# Shaping a minibinder against an acyl carrier protein

The target, an acyl carrier protein from Betaproteobacteria: MYPGIEQSVLALMIEHLSVDPARLRPEAQLVDQLYLDSLDLMDLLLTLNDAFDIELGVEDLVSINTVADVCRVVERHLAGSGLREGEQP

The starting binder, 76 residues long: SLDALLAGFPPGMQRDMRALVAEYERLTAEVARRGGTRALRRARNRRMRRLVAPAGERNADFVPERRALRRNPSLQ

Predicted starting complex, target first:
């Protein structure tokens, strides 16, 4: 279990993208309600890749419409990369 | 196709996203050719960040219309 994925995602959006914490609801729309532009969305993708050590792609990027979607794609990639967390040297 | 994937974005945003995605995919292919290591992926991300932070990102008031509305809703 990766507790706090949502908290980590929200913290990254607040600190890195300067999103108003009061507007960060699961249903908040990234473009239409949080006003992220193309630079912001790509920056978010890169930030998530680095923070969670995952590899988001274009298909993930276009599937992210809300804050909940961001959490969902991160969780999906971490579940698919579970070997990394349990990796033994 | 990339055009079909981007169709959900506003038209001007589609153009900008196409350019950013094209470069991301180009660098990703280079990473794969060189072995796909974490270090190479992080270097790719660093290069991409230079494209997305053209003005020393403070993330306030850099996008006139949209960010101005975010800060001053009364301007609508």
């Amino acid at each position: 279990m990766y507790p706090g994925i949502e908290q980590s995602v929200l913290a990254l959006m607040i600190e890195h993208l300067s999103v108003d914490p009061a507007r960060l609801r699961p249903e908040a729309q990234l473009v239409d309600q949080l006003y992220l532009d193309s630079l912001d969305l790509m920056d978010l993708l890169l930030t998530l890749n680095d923070a969670f050590d995952i590899e988001l792609g274009v298909e993930d990027l276009v599937s992210i419409n809300t804050v909940a979607d961001v959490c969902r794609v991160v969780e999906r990639h971490l579940a698919g990369s579970g070997l990394r967390e349990g990796e033994q040297p | 196709s990339l055009d079909a994937l981007l169709a959900g974005f506003p038209p001007g945003m589609q153009r900008d996203m196409r350019a950013l995605v094209a470069e991301y995919e180009r660098l990703t292919a280079e990473v794969a050719r060189r072995g796909g290591t974490r270090a190479l992926r992080r270097a790719r991300n660093r290069r991409m960040r230079r494209l997305v932070a053209p003005a020393g990102e403070r993330n306030a008031d850099f996008v006139p219309e949209r960010r101005a509305l975010r800060r001053n809703p009364s301007l609508q």

The site combines a hydrophobic surface, including target Leu39, Leu41, Met42, Leu46, Val58 and Val62, with the carboxylates of Asp40, Asp43, Asp50, Asp53 and Glu55. The binder's first two helices cover much of the hydrophobic surface, while its third presents arginines to the acids.

All structures and binding effects described here are computed rather than measured. Each variant carries substitutions in the binder and is compared with the baseline, the best design so far.

## Arginine 49 to glycine

Grafting this substitution onto the baseline leaves its predicted grip about unchanged, and it is not kept. In helix 3, Arg49 forms salt bridges with target Asp43 and Asp50, hydrogen-bonds to Thr47 and rests against Leu46. Glycine only grazes Leu46, so those interactions appear dispensable here.

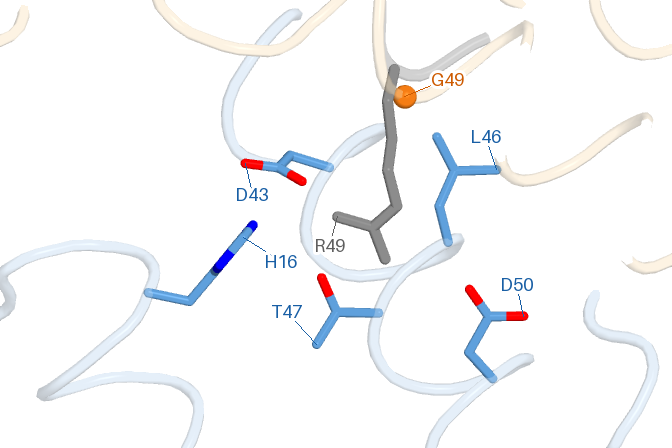
Arginine 49 (gray) to glycine (orange), with target Asp43, Leu46, Thr47 and Asp50 in blue. These views use one predicted model apiece and draw its polar contacts as dashes; the description keeps to bonds found in a majority of the models.

## Arginine 49 to lysine

In silico, this variant's affinity is on par with the baseline, which stays. Lysine preserves the charge and the contacts with target Asp43, Leu46 and Thr47. Target Asp50 loses its salt bridges to binder positions 49 and 42 at no evident cost.

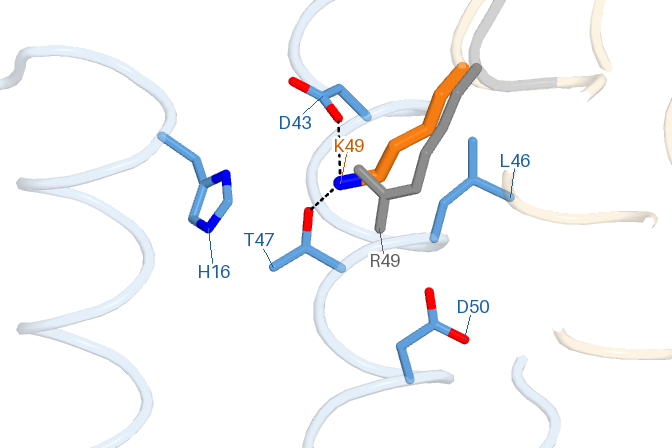
Arginine 49 to lysine, with target Asp43, Leu46, Thr47 and Asp50.

## Arginine 58 to valine

This variant is predicted to bind more strongly and becomes the baseline. Neither side chain at this helix 3 position holds a target contact, suggesting an indirect effect. Elsewhere, binder Leu2 gains target Val62 and binder Leu5 gains Leu41. Binder Phe9 trades those two partners for Asp37, while binder Met13 leaves Val31.

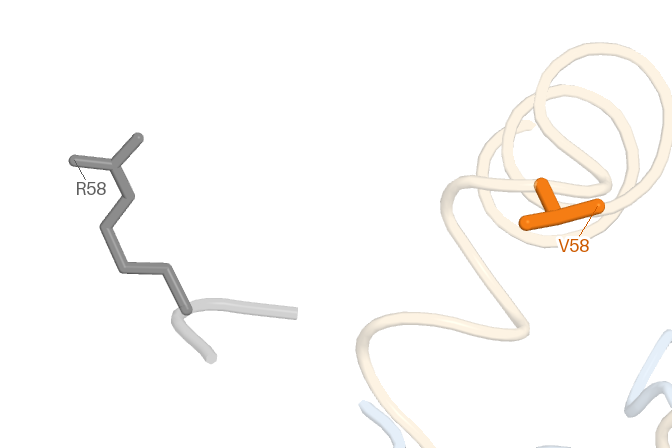
Arginine 58 to valine, with the old binder overlaid on the new pose and no target residue nearby.

## Glycine 56 to serine

Against the baseline, serine likely ties on predicted binding and is not adopted. Both residues merely brush target Leu39 from helix 3, and a new contact between binder Arg70 and target Leu34 brings no apparent benefit.

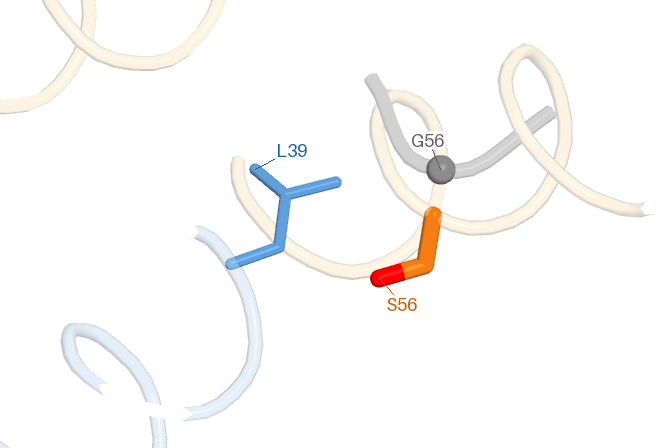
Glycine 56 to serine, beside target Leu39.

## Methionine 13, asparagine 45 and arginine 66 to tryptophan

The prediction for these substitutions is a large loss in affinity, so the baseline stands. In helix 2, Trp13 keeps target Asp37 but loses Leu39. In helix 3, Trp45 exchanges a hydrogen bond to target Asp50 for one to the Leu46 backbone, and Trp66 gives up the Val31 backbone and Tyr35. The bulky rings may fit poorly, but their effects cannot be separated.

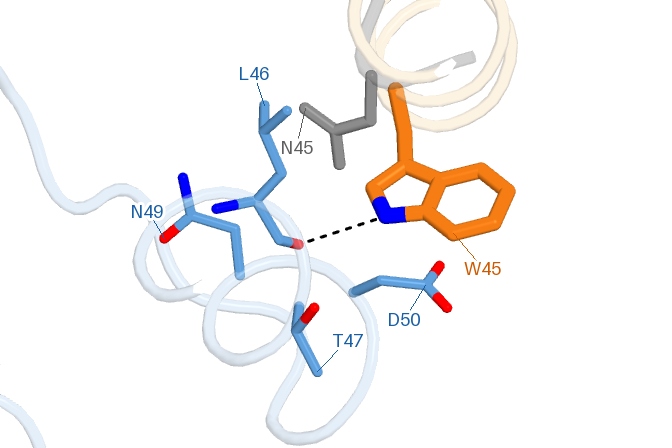
Asparagine 45 to tryptophan, with target Leu46, Thr47, Asn49 and Asp50.

## Proline 64 to arginine and arginine 71 to glutamine

Once these substitutions are made, the binder is expected to grip more tightly, and both are carried forward. Position 64 has no stable target contact either way. Arg71 hydrogen-bonds to target Ser18, and Gln71 bonds to that residue's backbone. Removing a proline may steady helix 3, although neither change is tested alone.

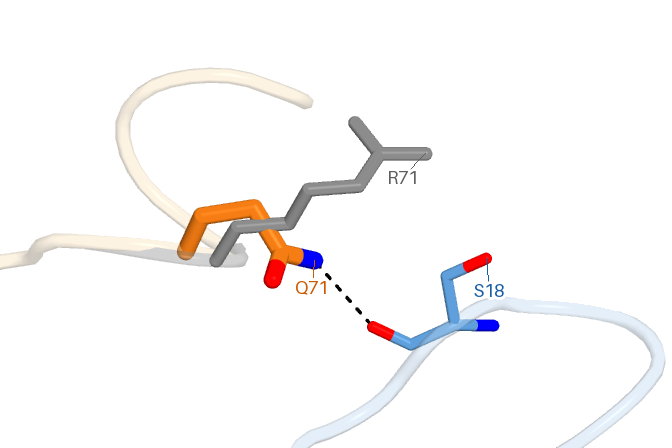
Arginine 71 to glutamine, beside target Ser18.

## Leucine 2 to glutamine and arginine 41 to lysine

Adding this pair greatly loosens the modelled grip, and it is discarded. In helix 1, polar Gln2 scarcely reaches target Val62, against which leucine packed. In helix 3, Lys41 stays against target Glu55 but loses the Asp53 salt bridge, and binder Arg42 loses its bridge to Asp50. Both packing and charge pairing may contribute.

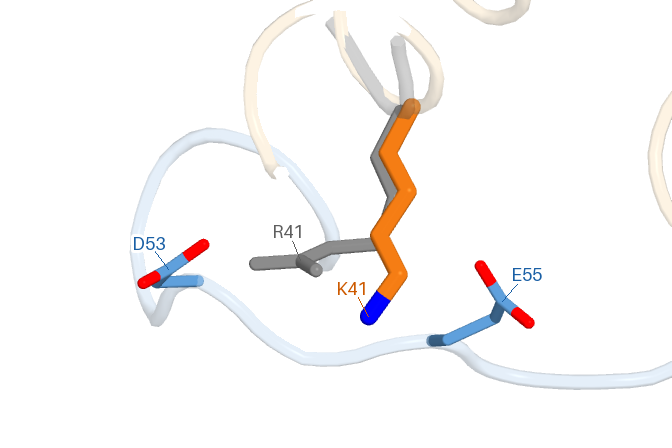
Arginine 41 to lysine, with target Asp53 and Glu55.

## Leucine 2 to phenylalanine, arginine 41 to lysine and valine 63 to leucine

Computed affinity declines sharply, leaving the baseline in place. Phe2 reaches target Val58 as well as Val62, and Leu63 in helix 3 settles against target Asp37, which valine only skimmed. Lys41 again lacks the bridge to target Asp53, hinting that arginine's reach matters beyond its charge.

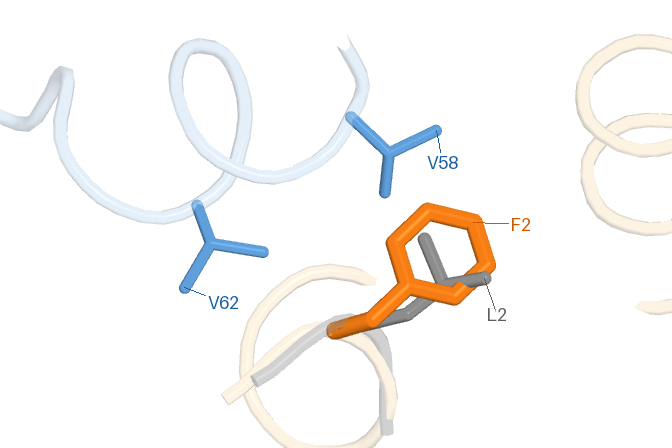
Leucine 2 to phenylalanine, with target Val58 and Val62.

## Methionine 17 to lysine and valine 21 to isoleucine

This helix 2 variant is predicted to bind far less strongly and is dropped. Ile21 retains the contact with target Val58, whereas Lys17 keeps target Ser38 but loses Met42. Placing a charge beside a hydrophobic surface is a plausible cause, though isoleucine's added bulk could contribute.

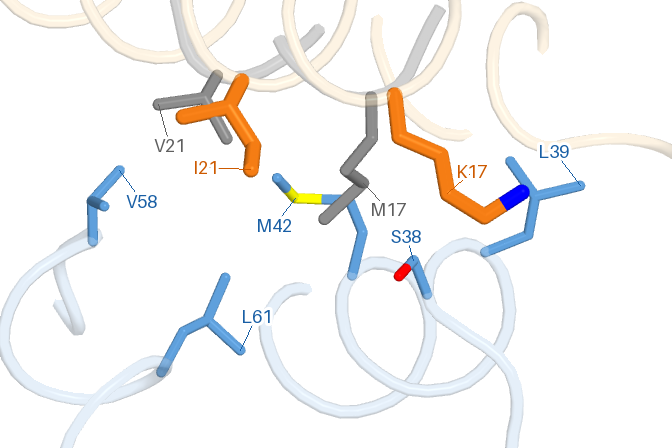
Methionine 17 to lysine and valine 21 to isoleucine, with target Ser38, Met42 and Val58.

## Leucine 5 to methionine

In the model, methionine likely ties with the baseline, so leucine stays. The flexible side chain extends from helix 1 to target Leu61 and Val62 while retaining Leu41. Touching more residues need not improve a design.

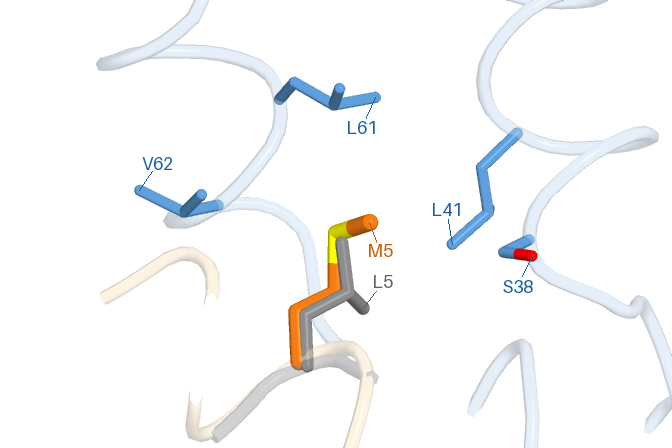
Leucine 5 to methionine, with target Leu41, Leu61 and Val62.

## Arginine 49 to valine, alanine 55 to glycine and arginine 70 to tyrosine

The calculations point to a large loss in affinity, and the set is rejected. Along helix 3, Val49 keeps only target Leu46, and Gly55 loses target Leu39. Tyr70 forfeits arginine's whole network on the target: a salt bridge to Asp40, hydrogen bonds to the Leu17 and Tyr35 backbones, and packing against Val19 and Leu36. The pose also shifts. Since position 49 earlier tolerated glycine, suspicion falls on the other substitutions, especially Tyr70.

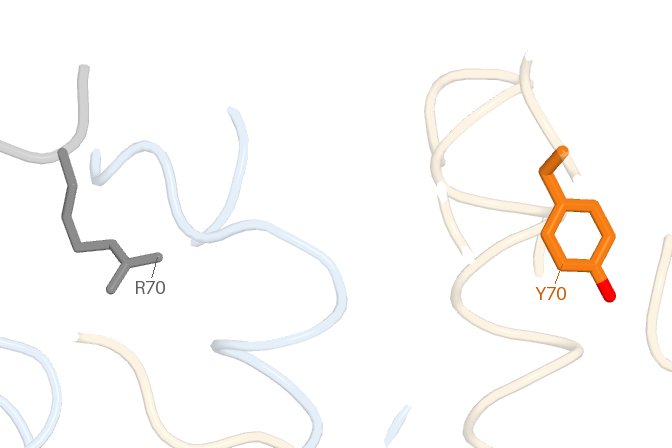
Arginine 70 to tyrosine, with the old binder overlaid on the new pose and no target residue nearby.

## Glutamate 25 to histidine, arginine 41 to methionine and alanine 55 to lysine

With these substitutions, the binder is expected to grip far more loosely, and none is kept. His25 in helix 2 retreats from target Val58, Lys55 loses target Leu39, and neutral Met41 cannot form the salt bridge to target Asp53. That bridge is again a suspect, though not an isolated one.

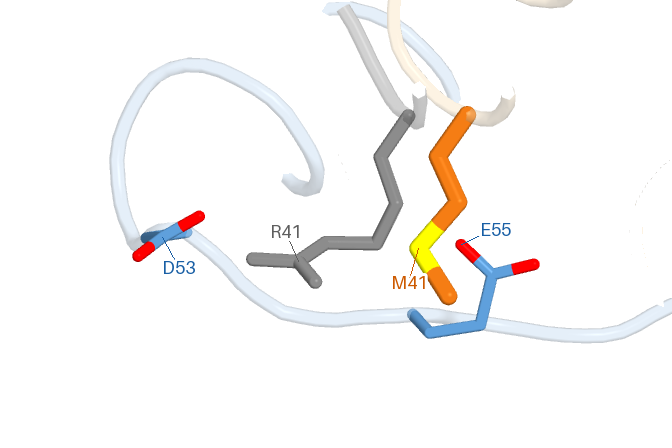
Arginine 41 to methionine, with target Asp53 and Glu55.

## Arginine 66 to phenylalanine

Introducing this substitution alone greatly weakens the predicted grip, so arginine stays. Arg66 hydrogen-bonds to the backbone of target Val31 and lies against Tyr35. Phenylalanine holds neither contact, and packing around binder Leu2, Leu5 and Phe9 rearranges. The position seems to need a long, flexible hydrogen-bond donor, consistent with the earlier tryptophan variant.

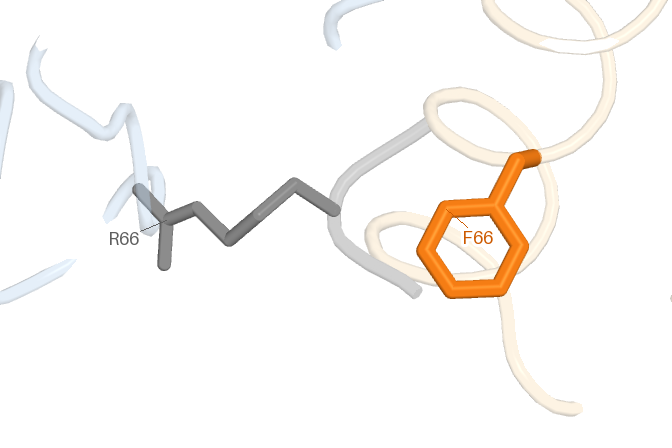
Arginine 66 to phenylalanine, with the old binder overlaid on the new pose and no target residue nearby.

## Serine 74 to alanine

In silico, affinity roughly matches the baseline, which is retained. This loop position makes no lasting target contact with or without its hydroxyl.

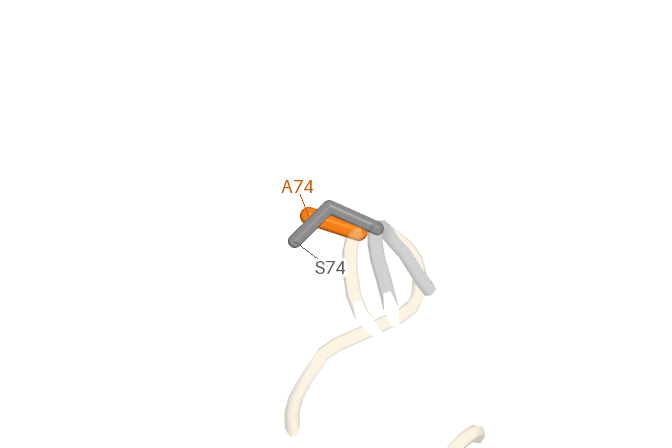
Serine 74 to alanine, with no target residue close enough to show.

## Valine 21 to arginine, valine 63 to leucine and arginine 67 to lysine

This variant is predicted to bind much less strongly and is set aside. Arg21 still meets target Val58, now bringing a charge to a hydrophobic partner, and Leu63 again lies against target Asp37. In helix 3, Lys67 loses the salt bridge to target Asp40, while binder Arg49 loses its bridge to Asp43. Any of the substitutions could be responsible.

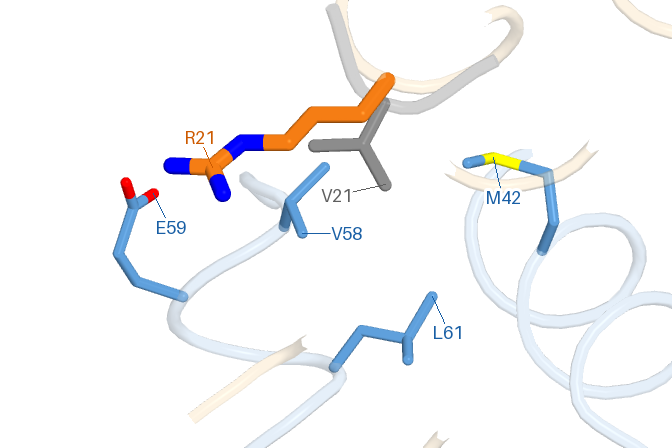
Valine 21 to arginine, with target Met42, Val58, Glu59 and Leu61.

## Alanine 53 to proline, proline 54 to alanine and aspartate 61 to proline

Against the baseline, this set likely loses on modelled binding and is not adopted. None of these positions steadily engages the target before or after, so contacts offer no explanation. The new prolines may distort helix 3.

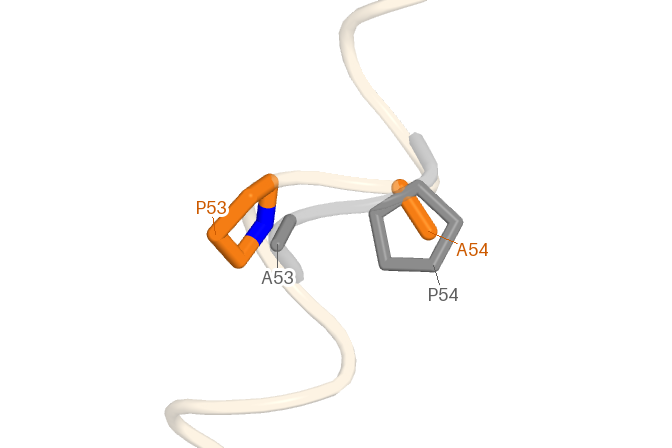
Alanine 53 to proline and proline 54 to alanine, with no target residue nearby.

## Arginine 34 to leucine, valine 58 to arginine and glutamate 65 to arginine

The prediction here is a gain in affinity, making this variant the baseline. Position 34 in helix 2 and positions 58 and 65 in helix 3 lack stable target contacts in either form. Greater net positive charge may suit the acidic target, but removing Arg58 helped earlier, so charge is at most a partial explanation.

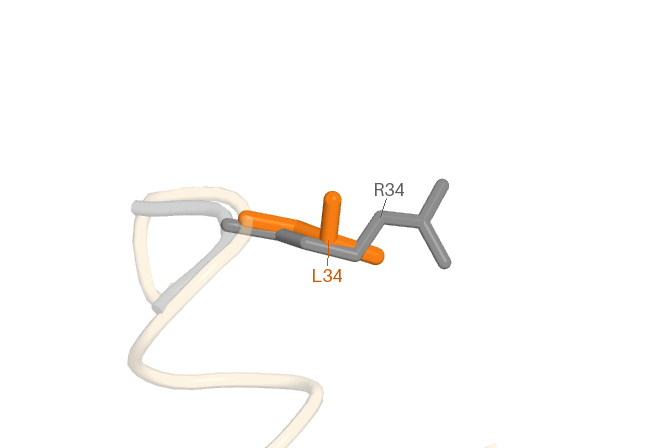
Arginine 34 to leucine, with no target residue close enough to show.

## The resulting design and what the target favors

This last variant is the best overall: SLDALLAGFPPGMQRDMRALVAEYERLTAEVARLGGTRALRRARNRRMRRLVAPAGERNADFVRRRRALRQNPSLQ

It carries Leu34, Arg64, Arg65 and Gln71, with position 58 restored to arginine. It is predicted to bind far better than the starting design, through a confidently modelled interface.

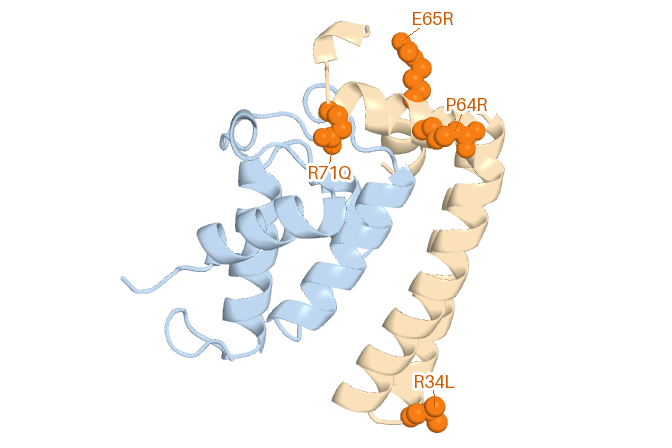
The final complex, with the target pale blue, the binder pale orange and side chains that differ from the start as orange spheres.

The predictions favor hydrophobic side chains at binder positions 2, 5, 9, 13, 17 and 21, covering target Val31, Leu39, Leu41, Met42, Val58 and Val62, with a small Ala55 beside Leu39. Binder Tyr24 combines packing with hydrogen bonds, and Arg38, Arg42 and Arg44 pair with target acids, although none of these four is varied.

Among the binder's arginines, the clearest case is Arg66, which bonds to the target backbone. Combined substitutions also support keeping Arg41 against target Asp53 and Arg70 against target Asp40, whereas Arg49 appears replaceable. The predictions argue against aromatic replacements at 66 and 70 and, less certainly, against polar groups on the hydrophobic face, lysine at 41 or 67, and new prolines in helix 3. The favored variants preserve the central interface residues and change positions at or beyond its edge.